Biochemist: The target is a DUF6265 domain-containing protein from Sphingomonadales: MRRFLVAAAALASAPAAAADFAWMSGCWQQTREDRWTEECWTVPRAGQLMGSGRSGDASGVRSFEFMRIAPGEDGVPVFWGAPGGSPAVPFRQVSTGAREVVFENPVHDFPTRVRYWRDGETLNAEISGREGTKSMSWRFVRM

The starting nanobody, numbered sequentially, is: EVQLVESGGGLVQAGGSLRLSCVASGIDIDDYPMAWYRQPPGNERDWVATIFEDDTFYADSVKGRFTVSRDNAKNTLYLQMNSLEPEDTATYYCWDMFNRIWGQGTLVTVSS

Here is the predicted structure of the unmutated complex.
Amino acid sequence: MRRFLVAAAALASAPAAAADFAWMSGCWQQTREDRWTEECWTVPRAGQLMGSGRSGDASGVRSFEFMRIAPGEDGVPVFWGAPGGSPAVPFRQVSTGAREVVFENPVHDFPTRVRYWRDGETLNAEISGREGTKSMSWRFVRM
Amino acid sequence: EVQLVESGGGLVQAGGSLRLSCVASGIDIDDYPMAWYRQPPGNERDWVATIFEDDTFYADSVKGRFTVSRDNAKNTLYLQMNSLEPEDTATYYCWDMFNRIWGQGTLVTVSS
């Protein structure tokens, strides 16, 4: 008697490719009216990505930011943001998906969350307060 | 074009007060998180306060002494600074968090 194995298609999430944020790599731009915002991210190496942001308008560059994603001491990824060269603020990964990541710093006043995800060909970034309240987002297209 | 122009800085003795203004054009400040940062001489630019909708947030070093507010009719962000200390000496910058744009800064010097 042959037993039929019903293979449940495991739509198991791929094991969290924690440290593999290659889906963020590249240079990305949003344009709104006469304003532009850019973020560029390196390919990952050993779970580290270097990021840079710029913004401006027709008159030129108006701001910059340095960013980094790297494993923390326990191996969990940390996002660091440093607008205008300010001291970097760490946000620890709290969730991840195939092309999505959420970082949090619950002791920071605002923002307390930073989220990145791909939607089709776009890269989306969002900052928010606790539990995703008071959010705002950027929708970037590849440059 | 978006412009953020700070004013109201100056020399003040310790214990004194100042009110800084940041006048915006090209945007409406009531729709965006707006912040004050400060850069002490020879140091990095540090966060001071943020206002977004009805909420205000403050760095621990300024809580109880500084108040961020806005006047939407004048499209102006304010920072009321009371009980000033020499450690508050810095150039103060207005920051539009969504459009990622700095103002030019206004210098505050607090003498002992």

Structural biologist: All structures and outcomes here are a model's predictions, plausible but unconfirmed by experiment.

Biochemist: What happens with the binder swaps Asn99 to Tyr and Arg100 to Thr, in CDR3?

Structural biologist: Asn99 hydrogen-bonds to target Arg35. Arg100 lies against target Thr37 and Trp138, salt-bridges Glu39, and makes backbone hydrogen bonds with Ser55 and Ser63. The mutant greatly underperforms the starting parent in silico and has no reliable pose. Threonine probably lacks the reach and charge to replace arginine, though either swap could contribute.

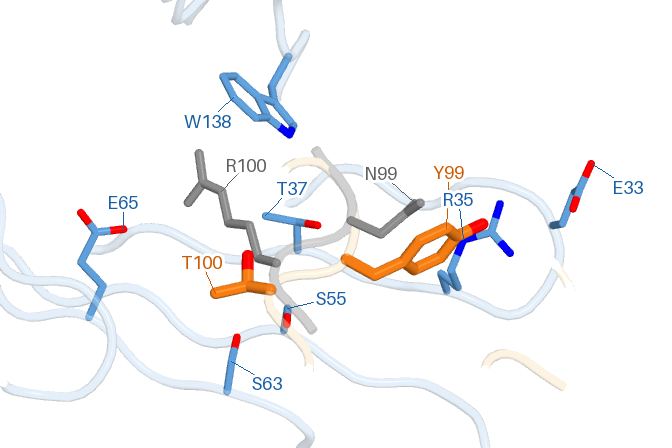
Arg100 to Thr and Asn99 to Tyr near Arg35 and Trp138, with old side chains gray, new ones orange and target residues blue. Only one of the repeated predictions is pictured each time, with dashes for its possible hydrogen bonds; the discussion ignores those that don't recur across predictions.

Biochemist: How about Gly26 to His, Phe98 to Tyr and Arg100 to Ile?

Structural biologist: Gly26, in CDR1, grazes target Arg35. Phe98 contacts target Arg32, Met136 and Trp138, with a backbone hydrogen bond to that tryptophan, which Arg100 also touches. This heavily underperforms too, with no dependable placement. Isoleucine is hydrophobic and cannot pair with Glu39, which may be part of the cause.

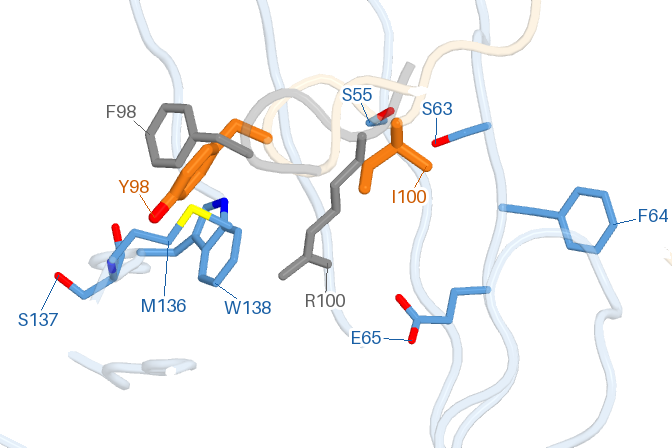
Arg100 to Ile and Phe98 to Tyr, with target Ser63, Met136 and Trp138.

Biochemist: And Phe57 to Lys, Asn99 to Arg and Arg100 to Thr?

Structural biologist: Phe57, in CDR2, rests on target Asp109 and Phe110, while the other two engage Arg35 and Glu39. In silico the mutant underperforms by a wide margin, its pose uncertain. An arginine next door apparently cannot stand in for Arg100, although losing the aromatic ring may also hurt.

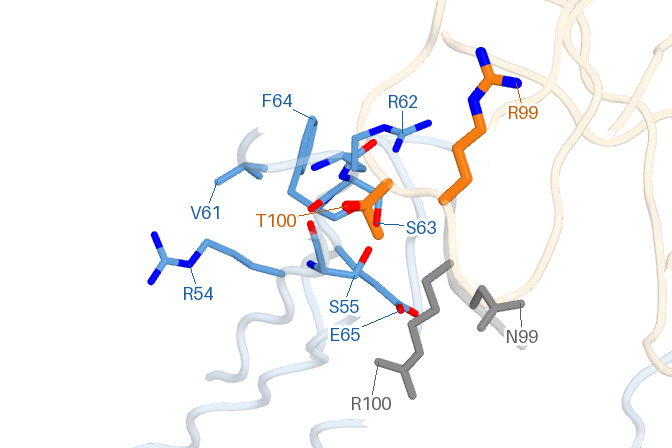
Arg100 to Thr and Asn99 to Arg, with target Ser55, Arg62 and Ser63.

Biochemist: What about Tyr32 to Asn with Phe57 to Tyr?

Structural biologist: Tyr32, in CDR1, has no lasting target contact, and Phe57 covers Asp109 and Phe110. This mutant outperforms the parent in silico and takes its place. Tyr57 keeps both partners. Elsewhere, binder Tyr37 meets target Pro83, Arg45 bonds backbone to backbone with Gly85, and Glu53 leans on Lys134, while Asp55 loses its packing against Lys134 and Met97 against Ile127. The added hydroxyl may suit the polar surroundings of Asp109, but neither swap is isolated.

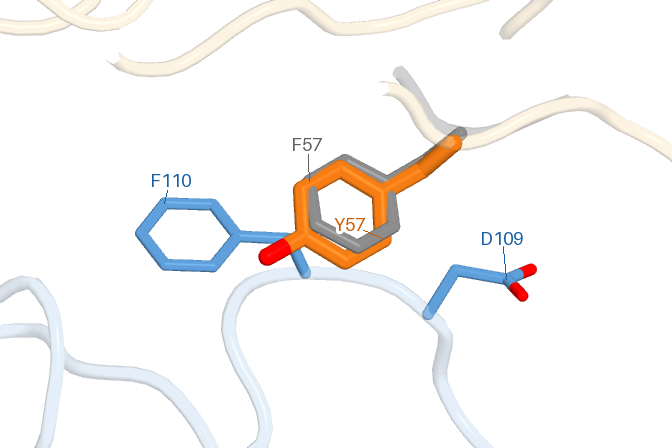
Phe57 to Tyr, with target Asp109 and Phe110.

Biochemist: What do Phe52 to Ile, Met97 to Phe and Phe98 to Ile do?

Structural biologist: Phe52, in CDR2, touches target Phe110 and Lys134, Met97 touches Phe110, and Phe98 spans Arg32, Met136 and Trp138. The combination sharply underperforms the new parent. Positions 52 and 97 keep their partners, but Ile98 retains only Met136. Binder Thr50 gains target Asp109, while Pro33, Tyr37 and Glu44 lose contacts. Isoleucine branches close to the backbone, which might explain the lost hydrogen bond to Trp138 and some of the decline.

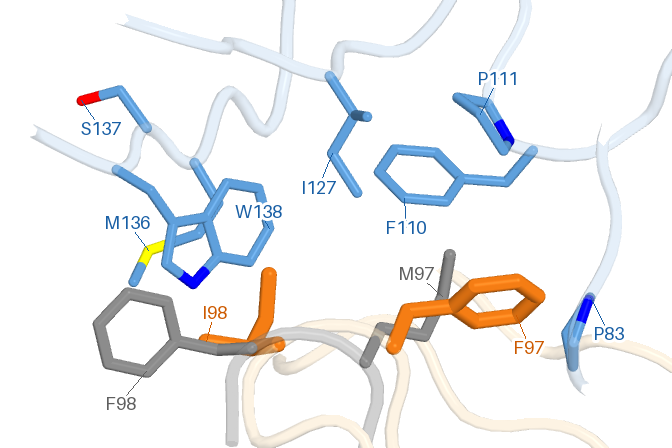
Phe98 to Ile and Met97 to Phe, with target Phe110, Met136 and Trp138.

Biochemist: And Phe52 to Tyr, Glu53 to Gln and Arg100 to Thr?

Structural biologist: Phe52 and Glu53 both meet target Lys134, the latter through a salt bridge, and Arg100 pairs with Glu39. The mutant underperforms severely in silico. It docks differently, with Tyr52 on target Phe66 and neither Gln53 nor Thr100 holding a contact. Removing both salt bridges plausibly unseats the original pose.

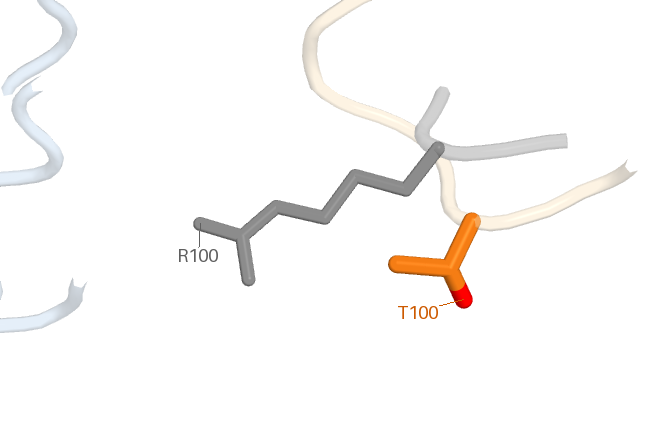
Close-up of the binder's Arg100 to Thr swap.

Biochemist: How do Pro33 to Met and Thr50 to Val fare?

Structural biologist: Pro33, in CDR1, sits against target Met136, and Thr50, in CDR2, brushes Phe110. The pair greatly underperforms, leaving no trustworthy pose even with Arg100 intact. Position 33 may lack room for methionine, or the threonine hydroxyl may matter.

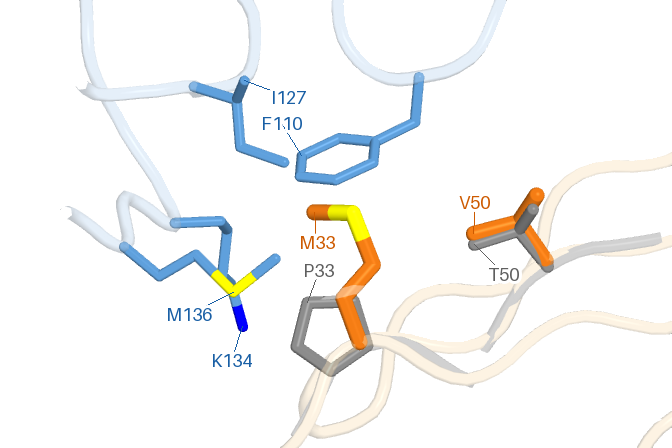
Pro33 to Met and Thr50 to Val, with target Phe110 and Met136.

Biochemist: What of Pro33 to Leu, Phe52 to Glu and Arg100 to His?

Structural biologist: Their target partners include Met136, Phe110 and Glu39, respectively. In silico this falls far below the parent and cannot be placed reliably. Putting a carboxylate against Phe110 is probably costly, as may be the extra bulk at 33 and the lost arginine.

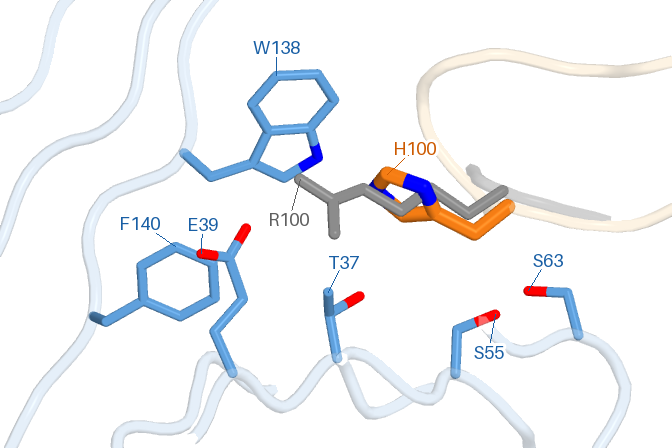
Arg100 to His, with target Thr37, Glu39 and Trp138.

Biochemist: And Asp54 to Tyr with Arg100 to His?

Structural biologist: Asp54, in CDR2, makes no consistent contact, whereas Arg100 bridges to target Glu39. The mutant underperforms drastically, with no settled pose. Suspicion falls mainly on histidine, which is shorter than arginine and mostly uncharged.

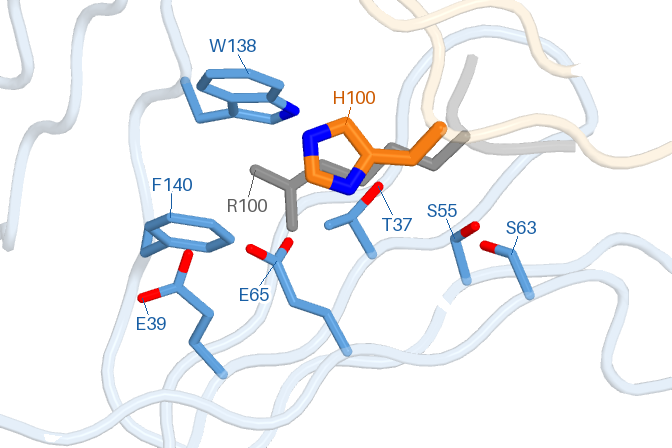
Arg100 to His, with target Glu39, Glu65 and Trp138.

Biochemist: What happens with Tyr58 to Phe and Phe98 to Arg?

Structural biologist: Tyr58, in CDR2, skims target Asp109, and Phe98 lies across Arg32, Met136 and Trp138. The mutant roughly matches the parent in silico, so the parent stays. Phe58 still skims Asp109. Arg98 keeps Met136 and the backbone bond to Trp138, but brings its charge near Arg32. Gains elsewhere, including a salt bridge from binder Lys63 to Asp109, may offset that repulsion and Arg100's lost bond to Ser55. Position 98 seems not to need a ring.

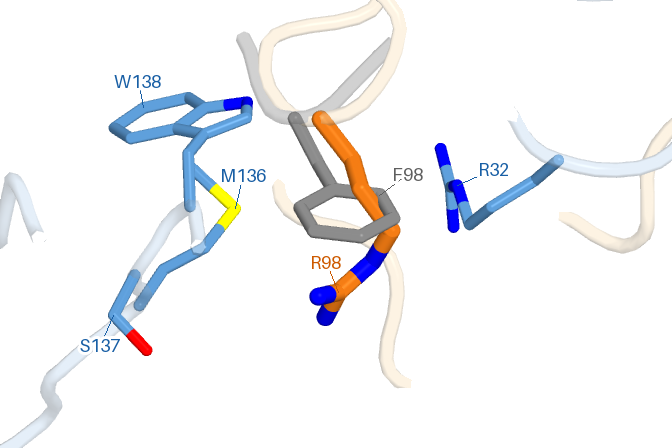
Phe98 to Arg, with target Arg32, Met136 and Trp138.

Biochemist: How about Pro33 to Ala, Met97 to Tyr and Phe98 to Leu?

Structural biologist: Pro33 touches target Met136, Met97 only Phe110, and Phe98 the patch of Arg32, Met136 and Trp138. Together the swaps outperform the parent in silico, and all are carried forward. Tyr97 spans Phe110, Ile127 and Met136, while Leu98 keeps Met136 and the backbone bond to Trp138. Ala33 makes only glancing contact, binder Phe52 gains Met136, and Tyr37 loses Pro83. Smaller neighbours may let the tyrosine ring cover this hydrophobic patch, but the credit belongs to the set.

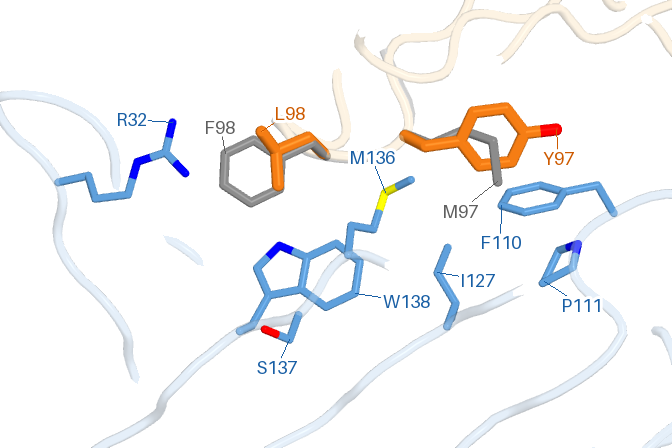
Phe98 to Leu and Met97 to Tyr, with target Phe110, Ile127 and Met136.

Biochemist: And Asp55 to Gln with Ile101 to Tyr?

Structural biologist: Asp55, in CDR2, salt-bridges target Lys134, and Ile101, in CDR3, rests on Arg62. The result is about level with the new parent, which is retained. Tyr101 contacts target Arg35, Ser55, Gly56 and Arg62, hydrogen-bonding to Asp57 and the Gly56 backbone. Gln55 merely grazes Thr133, so the lost salt bridge may cancel those gains.

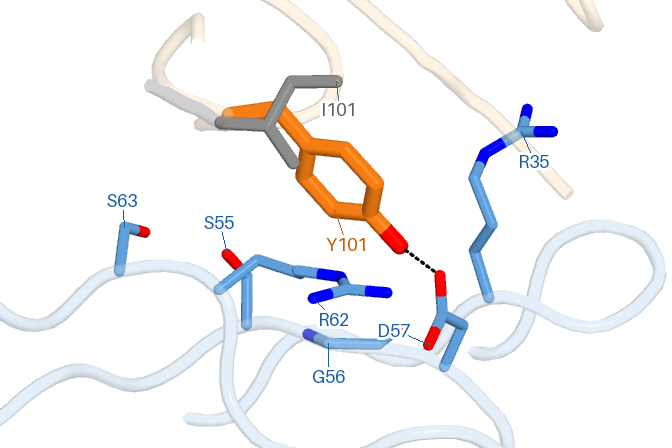
Ile101 to Tyr, with target Arg35, Gly56, Asp57 and Arg62.

Biochemist: What about Tyr97 to Met, Asn99 to Gln and Arg100 to Glu?

Structural biologist: Tyr97 covers the target's hydrophobic patch, Asn99 bonds to Arg35, and Arg100 pairs with Glu39. The mutant heavily underperforms in silico, with no credible pose. Glutamate would face another negative charge at Glu39, so repulsion is a likely contributor.

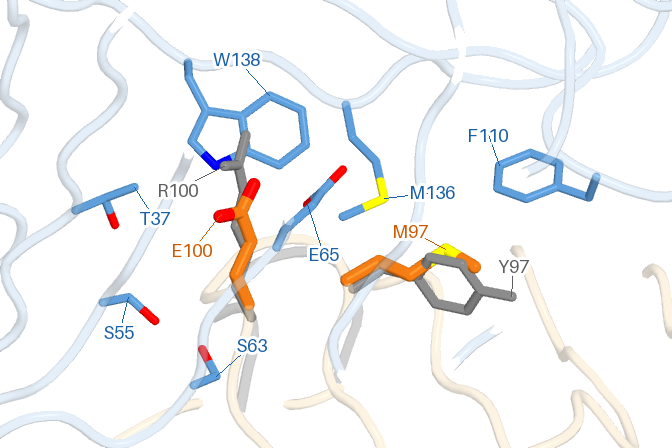
Arg100 to Glu and Tyr97 to Met, with target Thr37, Phe110 and Trp138.

Biochemist: And Ala33 to Tyr with Arg100 to Pro?

Structural biologist: Ala33 brushes target Phe110 and Met136, while Arg100 bonds with Glu39, Ser55 and Ser63. This underperforms by a large margin, and its placement is unclear. Proline removes both the charge and a backbone hydrogen-bond donor, and tyrosine may crowd position 33.

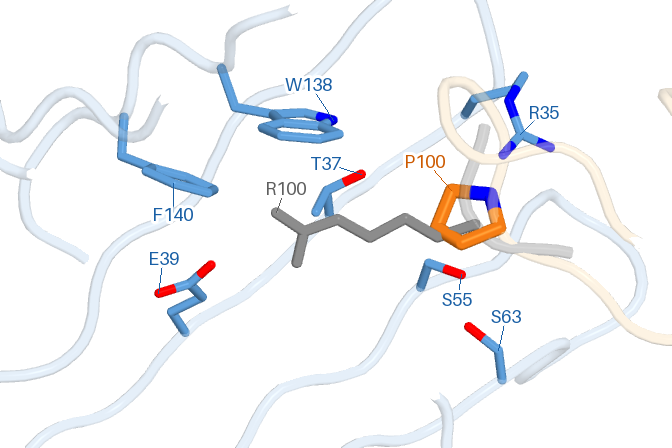
Arg100 to Pro, with target Glu39, Ser55 and Ser63.

Biochemist: How do Tyr97 to Ile, Asn99 to Arg and Arg100 to His fare?

Structural biologist: The old residues engage the target's Phe110 patch, Arg35 and Glu39, respectively. In silico the mutant underperforms steeply and finds no convincing pose. Beyond losing the ring and probably the salt bridge, it may suffer from placing Arg99 beside target Arg35.

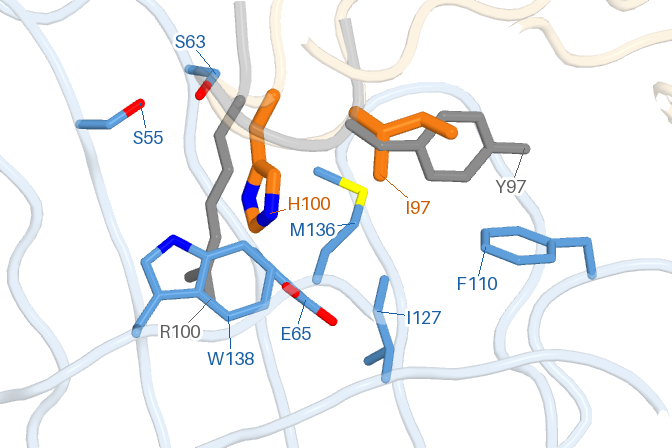
Arg100 to His and Tyr97 to Ile, with target Phe110, Ile127 and Trp138.

Biochemist: What of Asn99 to Ser, Arg100 to Ser and Ile101 to Asn?

Structural biologist: That stretch contacts target Arg35, Glu39, Trp138 and Arg62, among others. The mutant greatly underperforms, its pose unresolved. Short polar side chains probably cannot reproduce the packing or the charge pairing.

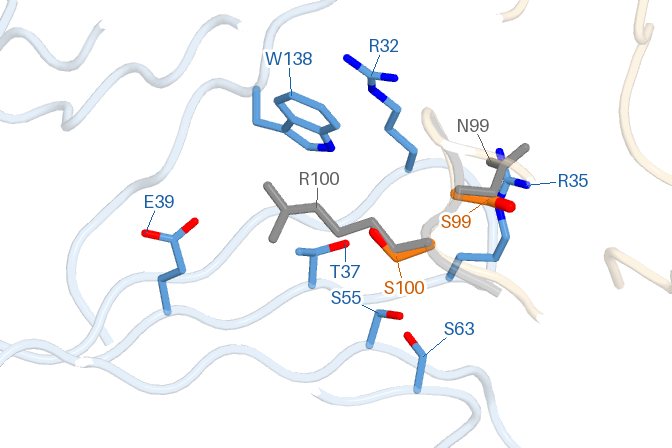
Arg100 to Ser and Asn99 to Ser, with target Arg35, Glu39 and Trp138.

Biochemist: Which design comes out best overall?

Structural biologist: The one combining Tyr32 to Asn, Pro33 to Ala, Phe57 to Tyr, Met97 to Tyr and Phe98 to Leu. It far outperforms the start in silico, with a confidently predicted interface: EVQLVESGGGLVQAGGSLRLSCVASGIDIDDNAMAWYRQPPGNERDWVATIFEDDTYYADSVKGRFTVSRDNAKNTLYLQMNSLEPEDTATYYCWDYLNRIWGQGTLVTVSS

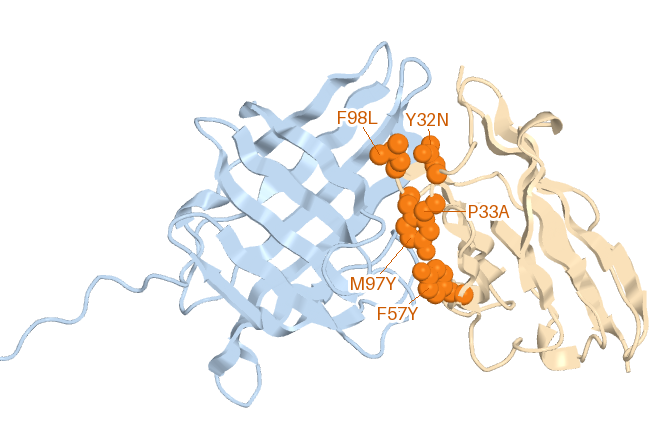
The final complex, with the target pale blue, the binder pale orange and side chains that differ from the start as orange spheres.

Biochemist: So what does this target want from a binder?

Structural biologist: The predictions favor arginine at 100, long enough to lie along target Thr37 and Trp138 and pair with Glu39. Every mutant replacing it does far worse, though none changes it alone. They also favor aromatic Phe52, Tyr57 and Tyr97 around target Phe110, with Tyr97 extending to Ile127 and Met136. Position 98 appears more tolerant, provided it keeps Met136 and the backbone bond to Trp138, as leucine does.

Around that core, the favored design has acidic residues at 53 and 55 facing target Lys134, Asn99 bonding to Arg35, and framework Trp47 and Trp102 resting on Asp109 and Pro83. Their individual worth is untested. The predictions argue against shortening or reversing the charge of Arg100 and, more tentatively, against bulk at 33, isoleucine at 98 or losing the ring at 52.